# Recognizing the surface of RuvC with a minibinder

A protein surface that mixes hydrocarbon with charge poses a problem for any partner: the nonpolar parts must be covered without depriving the polar groups of water or hydrogen bonds. Bacterial RuvC, the Holliday junction resolvase, presented such a site, made of helices, loops and exposed strand. The binder was an 86-residue miniprotein.

Target sequence: MIIGIDPDLEKSGVAILGKTLELKNLNFAETVELFRTQQDLIRKVVIEAGWLNRKSNFHGYSKQSKSAGERIAKNVGENHATGKLLAEMAQSLGLAVVLVKPVRSKLNAEDFNRITGWRGRSNQEQRDAGMLIHGMK

Starting binder: DEEIEVKKGGRFLDFDLNNEDDREFLLRWFRKVAKNMTKEQAYQFVDFLEELLKKQAKDDEEELKNVKKLIKKMYKIVEKMEDDDQ

A model of the two together, with the target as the first chain:
């Protein structure tokens, strides 16, 4: 199976592609537990890497420093830390990790359903995670 | 160019567990993600994280010491979480 992840501090969008597509929202502990319990079946973990969207090497975690811009650095650093730590956890379990830049347009539910054949409800984080792995074999 | 495979054996994270500022950042991050966990989930996660970080540190005594410091503080955070009462 292939796992797609749209990292989020509260609950990540998680797509699971086996014979069929599954969409979930999982907190950090639940996502790591998915890696642990399914590690023998997982061929790779594809993670959206927001920190690779810019050419600059953003180091939000190392900027304990200054209060100015703290709100912006806090949001970006915390979500980036979540994705980086999920990648670290997957790698430490011996899973193959692929990082993907956030270069794709976001799809609404109608377009997502048309492209993937998904039936039912979805939210944006789930759809974004699904598009990371859609069409992979 | 849109996809980057993660190199094996190296740390691709910006975090240095021997750096106190990085440990404090991880604790602040953990406090926030733990809000979305049950106390049981948080204990299980910290147990797993401890095992993982100790394995990564191997024979590096300085790193092992700093892993233990971080994990102890994480356990203290979990101990203060509301119990999973029914």
């Amino acid at each position: 199976m292939i796992i797609g992840i749209d990292p989020d501090l509260e609950k990540s969008g998680v797509a699971i592609l086996g014979k069929t597509l599954e969409l979930k929202n999982l907190n950090f502990a639940e996502t790591v537990e998915l890696f642990r319990t399914q590690q023998d079946l997982i061929r790779k973990v594809v993670i959206e890497a927001g920190w690779l969207n810019r050419k600059s090497n953003f180091h939000g975690y190392s900027k304990q420093s200054k209060s100015a811009g703290e709100r912006i650095a806090k949001n970006v650093g915390e979500n980036h830390a979540t994705g980086k730590l999920l990648a670290e956890m997957a790698q430490s379990l011996g899973l193959a990790v692929v990082l993907v830049k956030p270069v794709r347009s976001k799809l609404n539910a109608e377009d997502f359903n048309r492209i993937t054949g998904w039936r039912g409800r979805s939210n944006q984080e789930q759809r974004d995670a699904g598009m990371l792995i859609h069409g992979m074999k | 160019d849109e996809e980057i495979e993660v190199k094996k054996g190296g740390r691709f994270l910006d975090f240095d567990l021997n750096n106190e500022d990085d440990r404090e950042f991880l604790l602040r991050w953990f406090r926030k993600v733990a809000k979305n966990m049950t106390k049981e989930q948080a204990y299980q996660f910290v147990d797993f994280l401890e095992e993982l970080l100790k394995k990564q540190a191997k024979d590096d005594e300085e790193e092992l010491k700093n892993v233990k410091k971080l994990i102890k503080k994480m356990y203290k955070i979990v101990e203060k979480m509301e119990d999973d009462d029914q």

All structures and binding outcomes here came from computation, not experiment. Each mutant was built on the best binder so far, called the working design, and compared with it. Replacements were always made in the binder.

## Mutant 1

Leu13 to Tyr changed a loop residue that packed against target Lys84, Leu85 and Glu88; Asp22 to Val changed a first-helix residue with no steady target contact. Set against the working design, the mutant was predicted to bind less well and was dropped. Tyr13 kept the charged neighbors but lost Leu85. Branched leucine may have fitted that nonpolar spot better than a flat ring, although Val22 could have contributed.

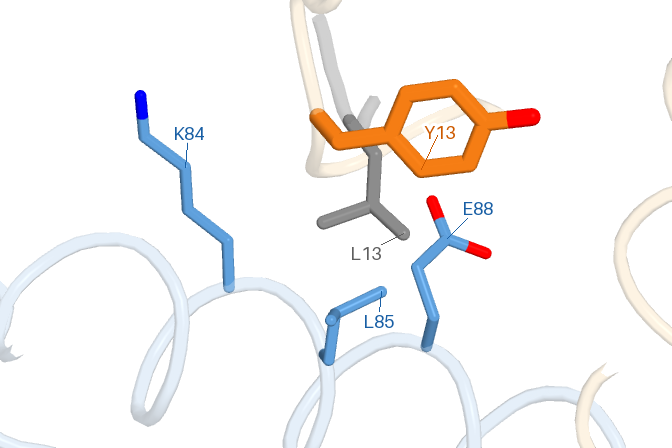
Leu13 to Tyr beside target Lys84, Leu85 and Glu88, with the old side chain gray, the new one orange and target residues blue. Dashes in these pictures mark polar contacts in a single prediction; some don't hold up in repeat predictions, and the text doesn't count them.

## Mutant 2

Glu2 to Leu altered a residue whose backbone hydrogen-bonded to that of target Lys101, and Lys8 to Asn one that grazed target Gln91. The pair made a predicted equivalent binder and was not kept. Leu2 preserved the bond and added packing on Lys101, while Asn8 stayed peripheral. A main-chain bond plausibly cared little which side chain accompanied it.

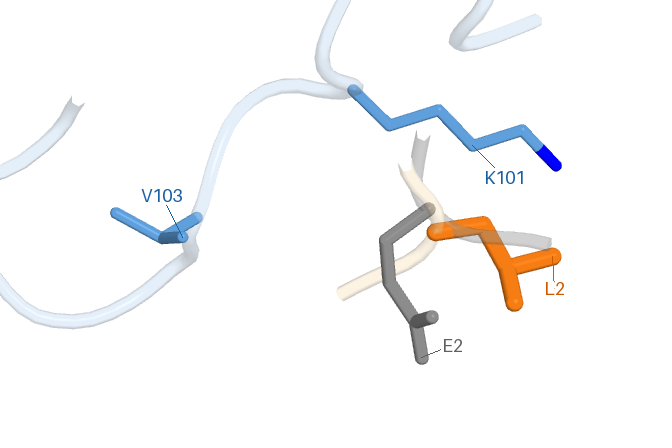
Glu2 to Leu near target Lys101 and Val103.

## Mutant 3

Phe25 to Val and Asn36 to Ser both lay in the first helix. Phe25 had rested on target Ala81; Asn36 had touched Glu10 and bonded through its backbone to Asn27. Binding was expected to persist unchanged, so neither was adopted. Val25 met target Lys74 and Glu78 instead, and Ser36 added a hydrogen bond to the Glu10 backbone. The new contacts perhaps only offset the smaller side chains.

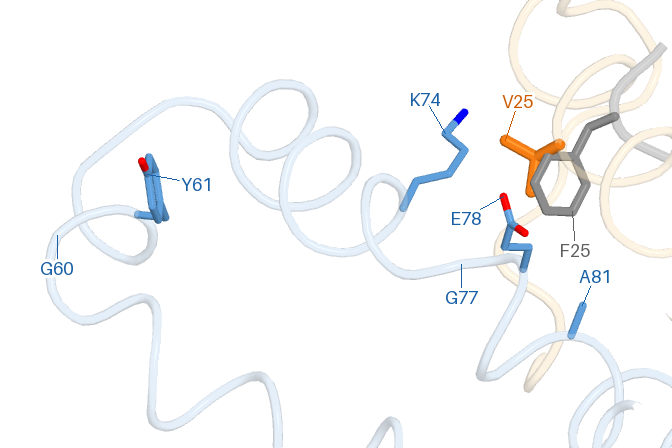
Phe25 to Val near target Lys74, Gly77, Glu78 and Ala81.

## Mutant 4

Phe12 to Thr removed a loop ring lying on target Lys84, Ala87, Glu88 and Gln91. Gln56 to Tyr, in the second helix, replaced a hydrogen-bond partner of Glu88. The change was computed to be neutral and was set aside. Thr12 bonded to Glu88 through backbone and side chain, whereas Tyr56 hardly reached it. These bonds may have compensated for the lost packing.

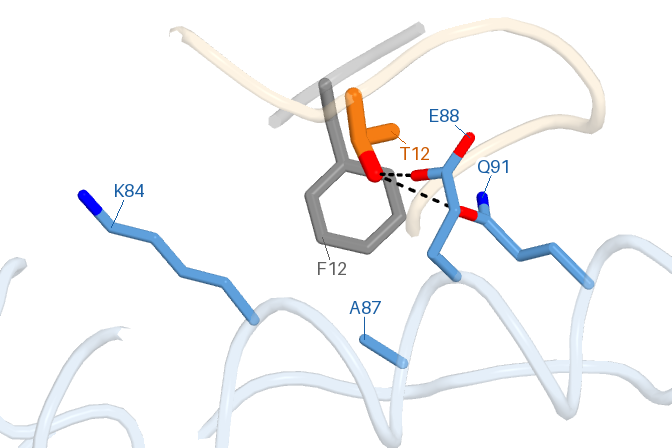
Phe12 to Thr beside target Lys84, Ala87, Glu88 and Gln91.

## Mutant 5

Gln41 to His and Leu49 to His affected the second helix, where Gln41 hydrogen-bonded to target Asn27 and Glu30, and Leu49 packed on Met89. The pair appeared strongly unfavorable to predicted binding and was rejected. No reliable complex emerged. Histidine might have missed glutamine's partners or been too polar beside methionine.

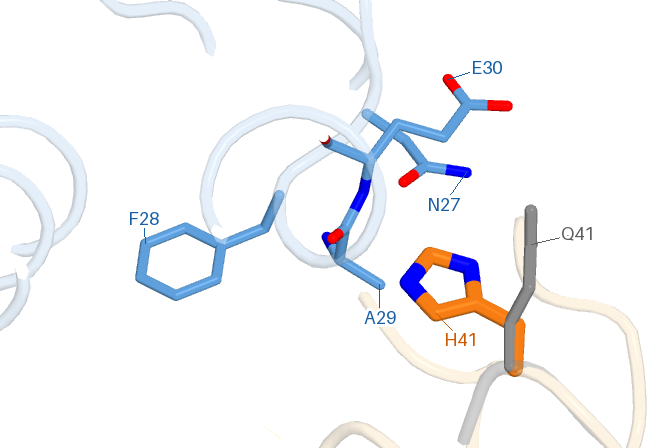
Gln41 to His, laid onto the earlier design's pose, near target Asn27, Phe28, Ala29 and Glu30.

## Mutant 6

Ile4 to Glu changed a strand residue paired with the backbone of target Leu99, while Leu26 to Ile changed a helical residue touching target Leu85. With both in place, the binder fell far below the working design in predicted binding and was discarded. Its position on the target was uncertain. A charge near Leu99, or branching close to the helix backbone, could have been responsible.

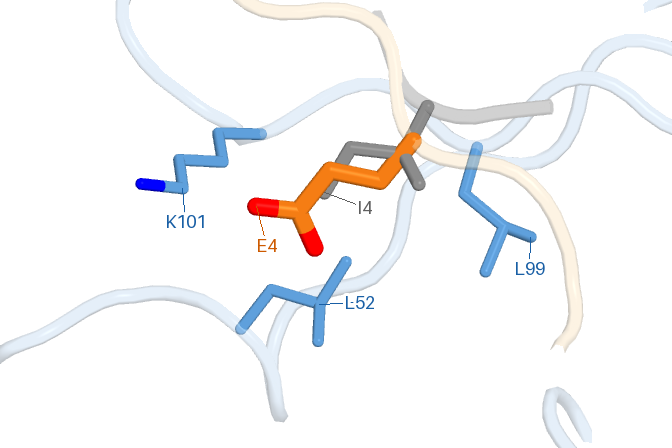
Ile4 to Glu near target Leu52, Leu99 and Lys101.

## Mutant 7

Trp29 to Phe shrank a first-helix ring that packed on target Phe28, Thr82 and Leu85 and hydrogen-bonded to Thr82. Gln56 to Glu put a charge on the residue bonded to target Glu88. Modelled binding proved superior, and this mutant became the working design.

The binder shifted, and Phe29 lay against target Leu9, Glu78, Ala81, Thr82 and Leu85, without the hydrogen bond. Glu56 sat near the like-charged Glu88, which was unlikely to help. A better fit of the smaller ring was therefore the plausible explanation, though it was not tested alone.

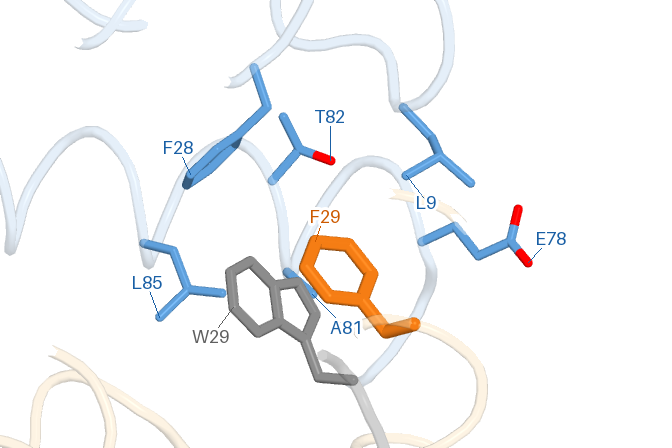
Trp29 to Phe among target Leu9, Phe28, Glu78, Ala81, Thr82 and Leu85.

## Mutant 8

Glu5 to Asp shortened a strand residue without steady target contact. Phe12 to Ala removed the ring now touching target Lys84, Ala87, Glu88 and Leu99. The result was an equivalent binder by prediction, and was not retained. Asp5 remained free and Ala12 touched only Glu88, suggesting that the ring had contributed less than its size implied.

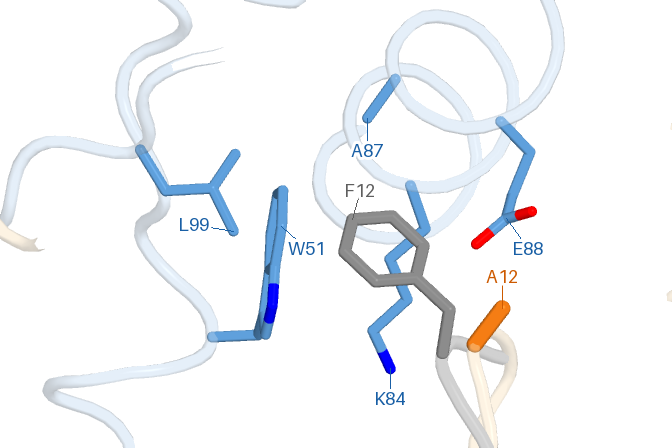
Phe12 to Ala near target Trp51, Lys84, Ala87, Glu88 and Leu99.

## Mutant 9

Phe15 to Trp enlarged a loop residue that brushed target Ala81; Phe48 to Val trimmed a second-helix residue packed on target Glu88 and Met89. Binding was expected to weaken greatly, and the mutant was abandoned. No dependable pose was found. Crowding by tryptophan or lost packing at position 48 might have been the cause.

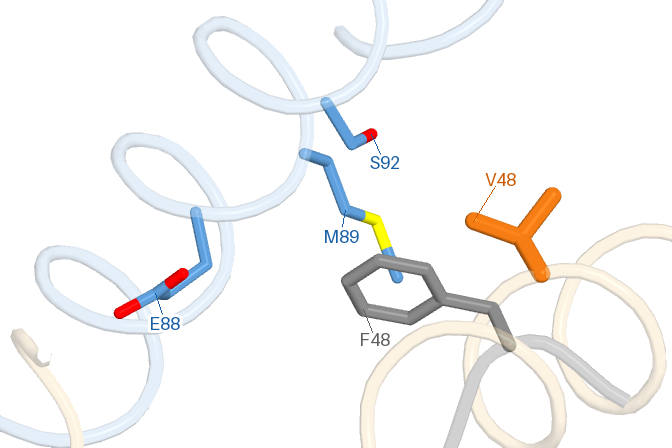
Phe48 to Val beside target Glu88, Met89 and Ser92.

## Mutant 10

Glu2 to Asn changed a residue now only skimming target Lys101, and Phe25 to Ile one lying on target Gly77, Glu78 and Ala81. The change was neutral for predicted binding and went no further. Asn2 remained marginal, while Ile25 exchanged Ala81 for Lys74. As with valine earlier, a branched side chain apparently served in place of the ring.

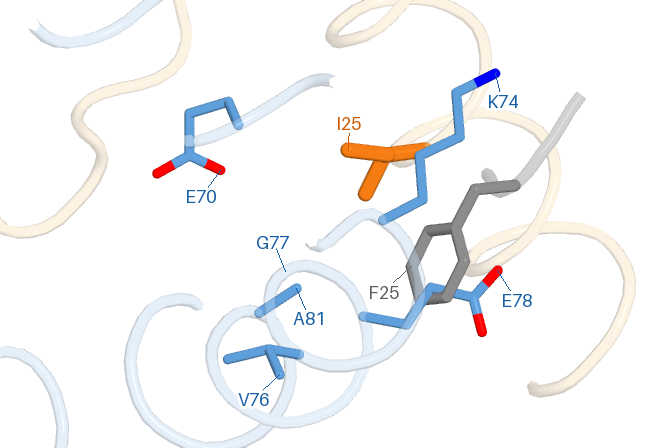
Phe25 to Ile near target Lys74, Gly77, Glu78 and Ala81.

## Mutant 11

Asp22 to Arg reversed a charge that had no steady target partner. Lys32 to Leu replaced a first-helix residue that packed on target Leu9 and Glu78 and formed a salt bridge with the latter. The pair seemed unfavorable to modelled binding and was dropped.

Leu32 kept the packing but could not pair with the acid. The pose shifted, and binder Phe25 and Phe29 lost touch with Glu78. The missing salt bridge was the likely cause, but Arg22, though still clear of the target, could not be excluded: both mutants lacking Asp22 had scored lower.

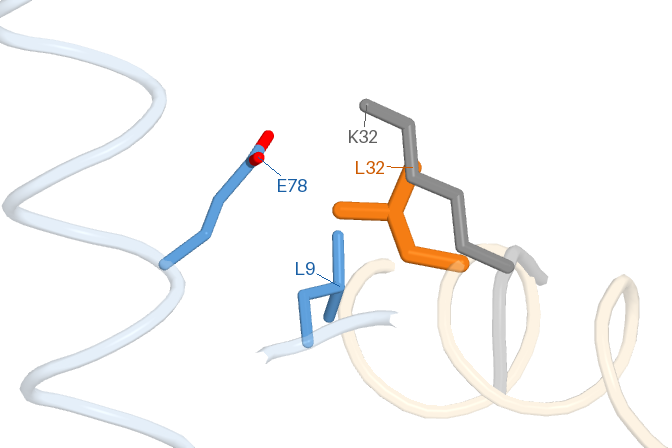
Lys32 to Leu beside target Leu9 and Glu78.

## Mutant 12

Phe15 to Tyr added a hydroxyl to the ring skirting target Ala81, and Asn36 to Met replaced a residue now packing only on target Asn27. So altered, the binder outperformed the working design in prediction and succeeded it.

Met36 spread over target Leu9, Glu10, Asn27 and Phe28, while Tyr15 merely grazed Ala81 and Lys84. The binder's loop also gained backbone bonds, from Gly10 to target Gln91 and from Phe12 to target Glu88. Long, flexible methionine probably covered nonpolar surface beyond asparagine's reach, though Tyr15 may have shared the credit.

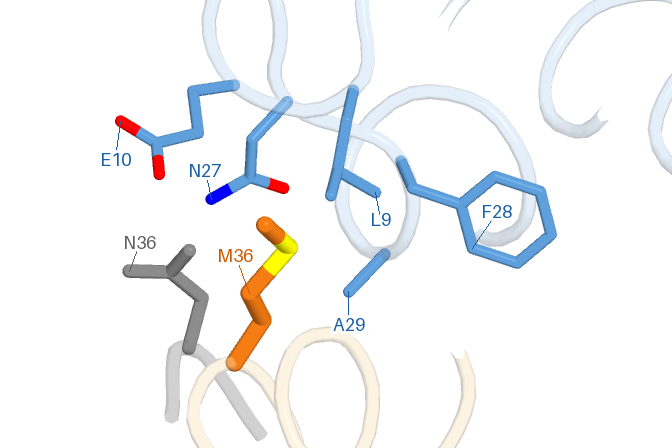
Asn36 to Met among target Leu9, Glu10, Asn27, Phe28 and Ala29.

## Mutant 13

Glu5 to Ile changed a strand residue now resting on target Val98, and Arg11 to Ser a loop residue at the fringe of target Glu88. Computed binding was indistinguishable from that of the working design, which stood. Ile5 packed and backbone-paired with target Leu99, and Ser11 bonded to Glu88. However, binder Gly10 and Leu13 lost backbone bonds to the target, perhaps cancelling those gains.

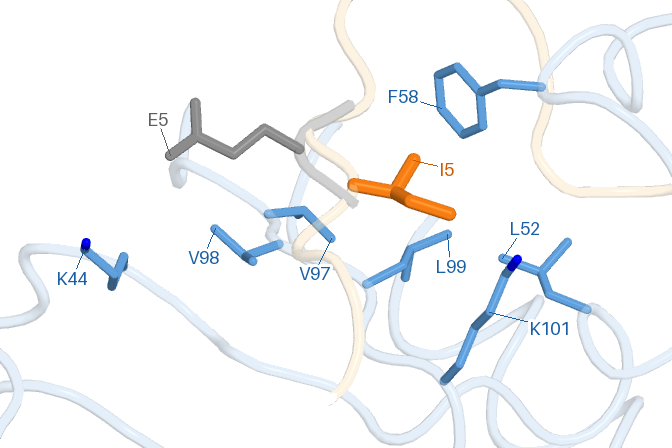
Glu5 to Ile near target Val97, Val98, Leu99 and Lys101.

## Mutant 14

Glu3 to Val replaced a strand residue touching target Val98. Val6 to Met lengthened one that packed on target Leu99 and paired with the Val97 backbone. These gave a comparable predicted binder and were not adopted. Val3 still touched Val98. Met6 reached additionally to Ala87, Glu88 and Gln91 but lost the backbone pairing, apparently an even trade.

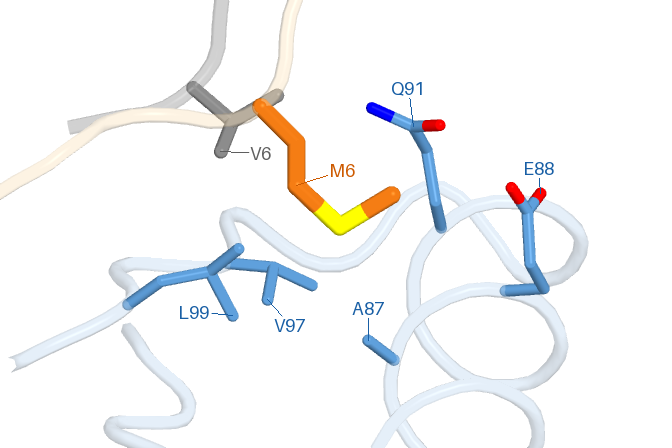
Val6 to Met among target Ala87, Glu88, Gln91, Val97 and Leu99.

## Mutant 15

Phe12 to Tyr extended a ring now surrounded by target Ala87, Glu88, Gln91, Val97 and Leu99. Leu49 to Arg charged a residue that scarcely met target Leu85. Binding was expected to weaken sharply, and both were rejected.

Tyr12 retained only Leu99, and neighboring loop contacts disappeared, although Arg49 formed a salt bridge with Glu88. The hydroxyl may have lacked room. Alternatively, Leu49 may have supported the binder's fold, since histidine there had also accompanied a large predicted loss.

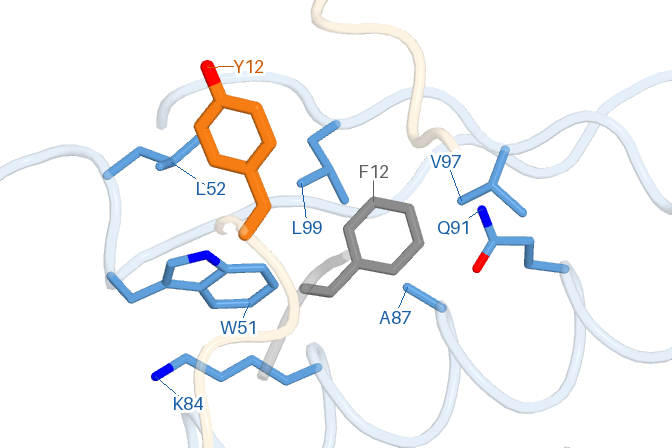
Phe12 to Tyr near target Trp51, Ala87, Gln91, Val97 and Leu99.

## Mutant 16

Phe12 to Val reduced the same ring, at a residue whose backbone also bonded to target Glu88. Asp60 to Asn neutralized a loop residue without steady target contact. The change helped predicted binding, and both replacements entered the working design.

Val12 kept the backbone bond and its packing on Ala87, Glu88 and Leu99, exchanging Gln91 and Val97 for target Trp51 and Lys84. Asn60 made no steady contact. Valine probably seated better than the ring while offering more nonpolar surface than alanine or threonine, although removing the Asp60 charge might also have mattered.

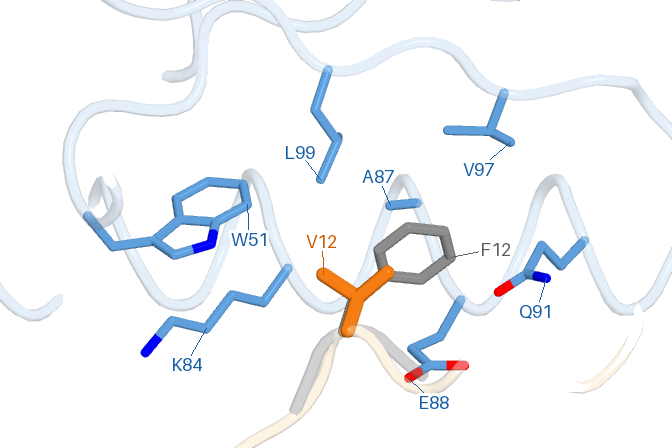
Phe12 to Val among target Trp51, Lys84, Ala87, Glu88 and Leu99.

## Mutant 17

Lys7 to Leu and Gly10 to Ser altered loop residues whose backbones both bonded to target Gln91. The pair seemed inconsequential for modelled binding and was left out. Leu7 kept its bond, whereas Ser10 barely reached Gln91, suggesting that the glycine's bond was dispensable.

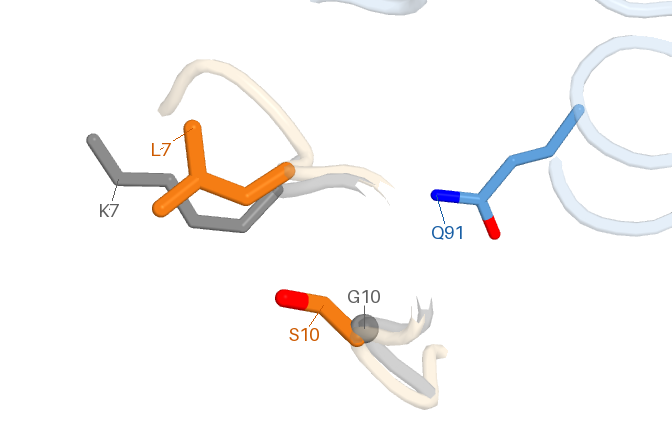
Gly10 to Ser and Lys7 to Leu beside target Gln91.

## Mutant 18

Glu5 to Phe changed a residue now just brushing target Val97 and Val98, and Phe48 to Val one packed on target Glu88, Met89 and Ser92. The binder matched the working design in prediction and did not replace it. Phe5 stayed marginal, and Val48 retained Met89 and Ser92. Since valine was tolerated here, the loss in mutant 9 more likely reflected Trp15 or the earlier background.

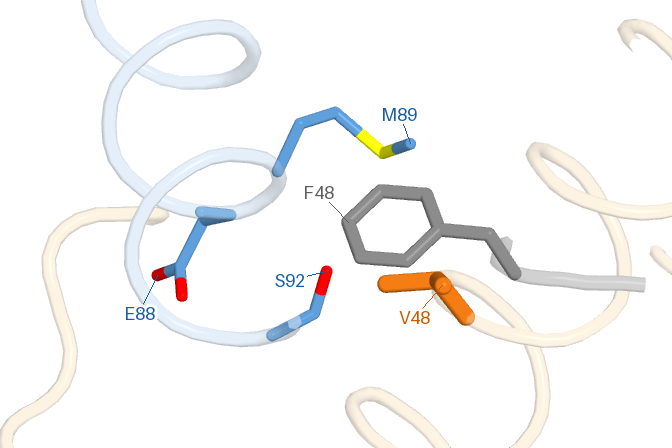
Phe48 to Val near target Glu88, Met89 and Ser92.

## Mutant 19

Glu5 to Thr changed the same lightly engaged strand residue. Val6 to Thr placed a hydroxyl on a residue that packed against target Gln91, Val97 and Leu99 and paired with the Val97 backbone. Against the working design, predicted binding was inferior, and the mutant was discarded.

Neither threonine held a steady contact, and binder Glu2 and Ile4 lost their backbone pairing with the target. Position 5 had tolerated Asp, Ile and Phe, so the likelier cause was polarity at position 6, where nonpolar methionine had been accepted.

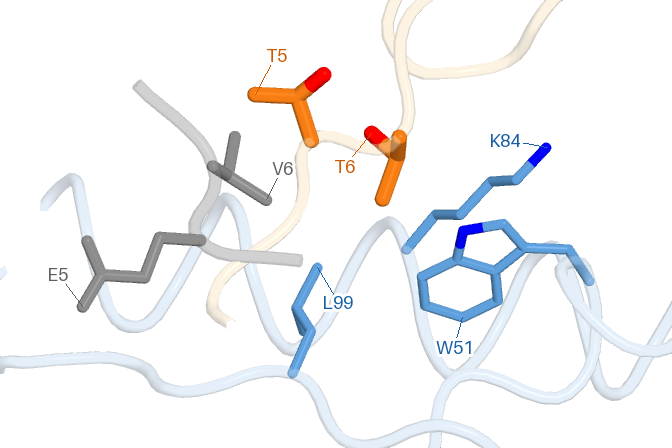
Val6 to Thr and Glu5 to Thr, with the old binder laid onto the new pose, near target Trp51, Lys84 and Leu99.

## The resulting design

The best design overall was mutant 16, carrying Phe12 to Val, Phe15 to Tyr, Trp29 to Phe, Asn36 to Met, Gln56 to Glu and Asp60 to Asn. It was predicted to bind far better than the starting binder, through a confidently modelled interface.

Final binder: DEEIEVKKGGRVLDYDLNNEDDREFLLRFFRKVAKMMTKEQAYQFVDFLEELLKKEAKDNEEELKNVKKLIKKMYKIVEKMEDDDQ

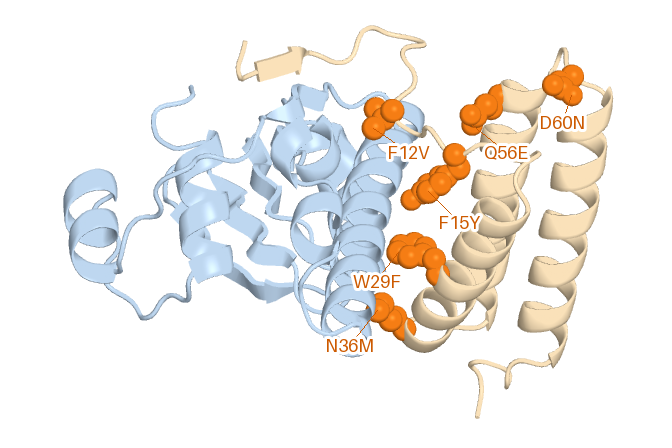
The whole final complex, with the target pale blue, the binder pale orange and side chains differing from the start as orange spheres.

## What the target asked of a binder

The predictions favored nonpolar side chains of well-matched size over sheer bulk. These were compact valine at binder position 12, beside target Trp51, Ala87 and Leu99; phenylalanine at 29, over Leu9, Ala81 and Leu85; and methionine at 36, reaching Leu9 and Phe28. Binder Leu13 covered target Leu85, while Phe45 and Phe48 met Met89, although valine could serve at 48.

Polar recognition came from binder Lys32 pairing with target Glu78, binder Asp14 with target Lys84, and backbone bonds from binder positions 2, 4 and 6 to target Lys101, Leu99 and Val97. Position 6 appeared to need a nonpolar side chain, whereas 2, 5 and 25 were permissive.

The predictions argued against polar or charged residues at binder positions 4, 6 and 49, tyrosine at 12 or 13, tryptophan at 15, and removal of the Lys32 charge. Replacing Asp22, Leu26 or Gln41 also remained suspect. Because all replacements came in pairs, each preference was an inference.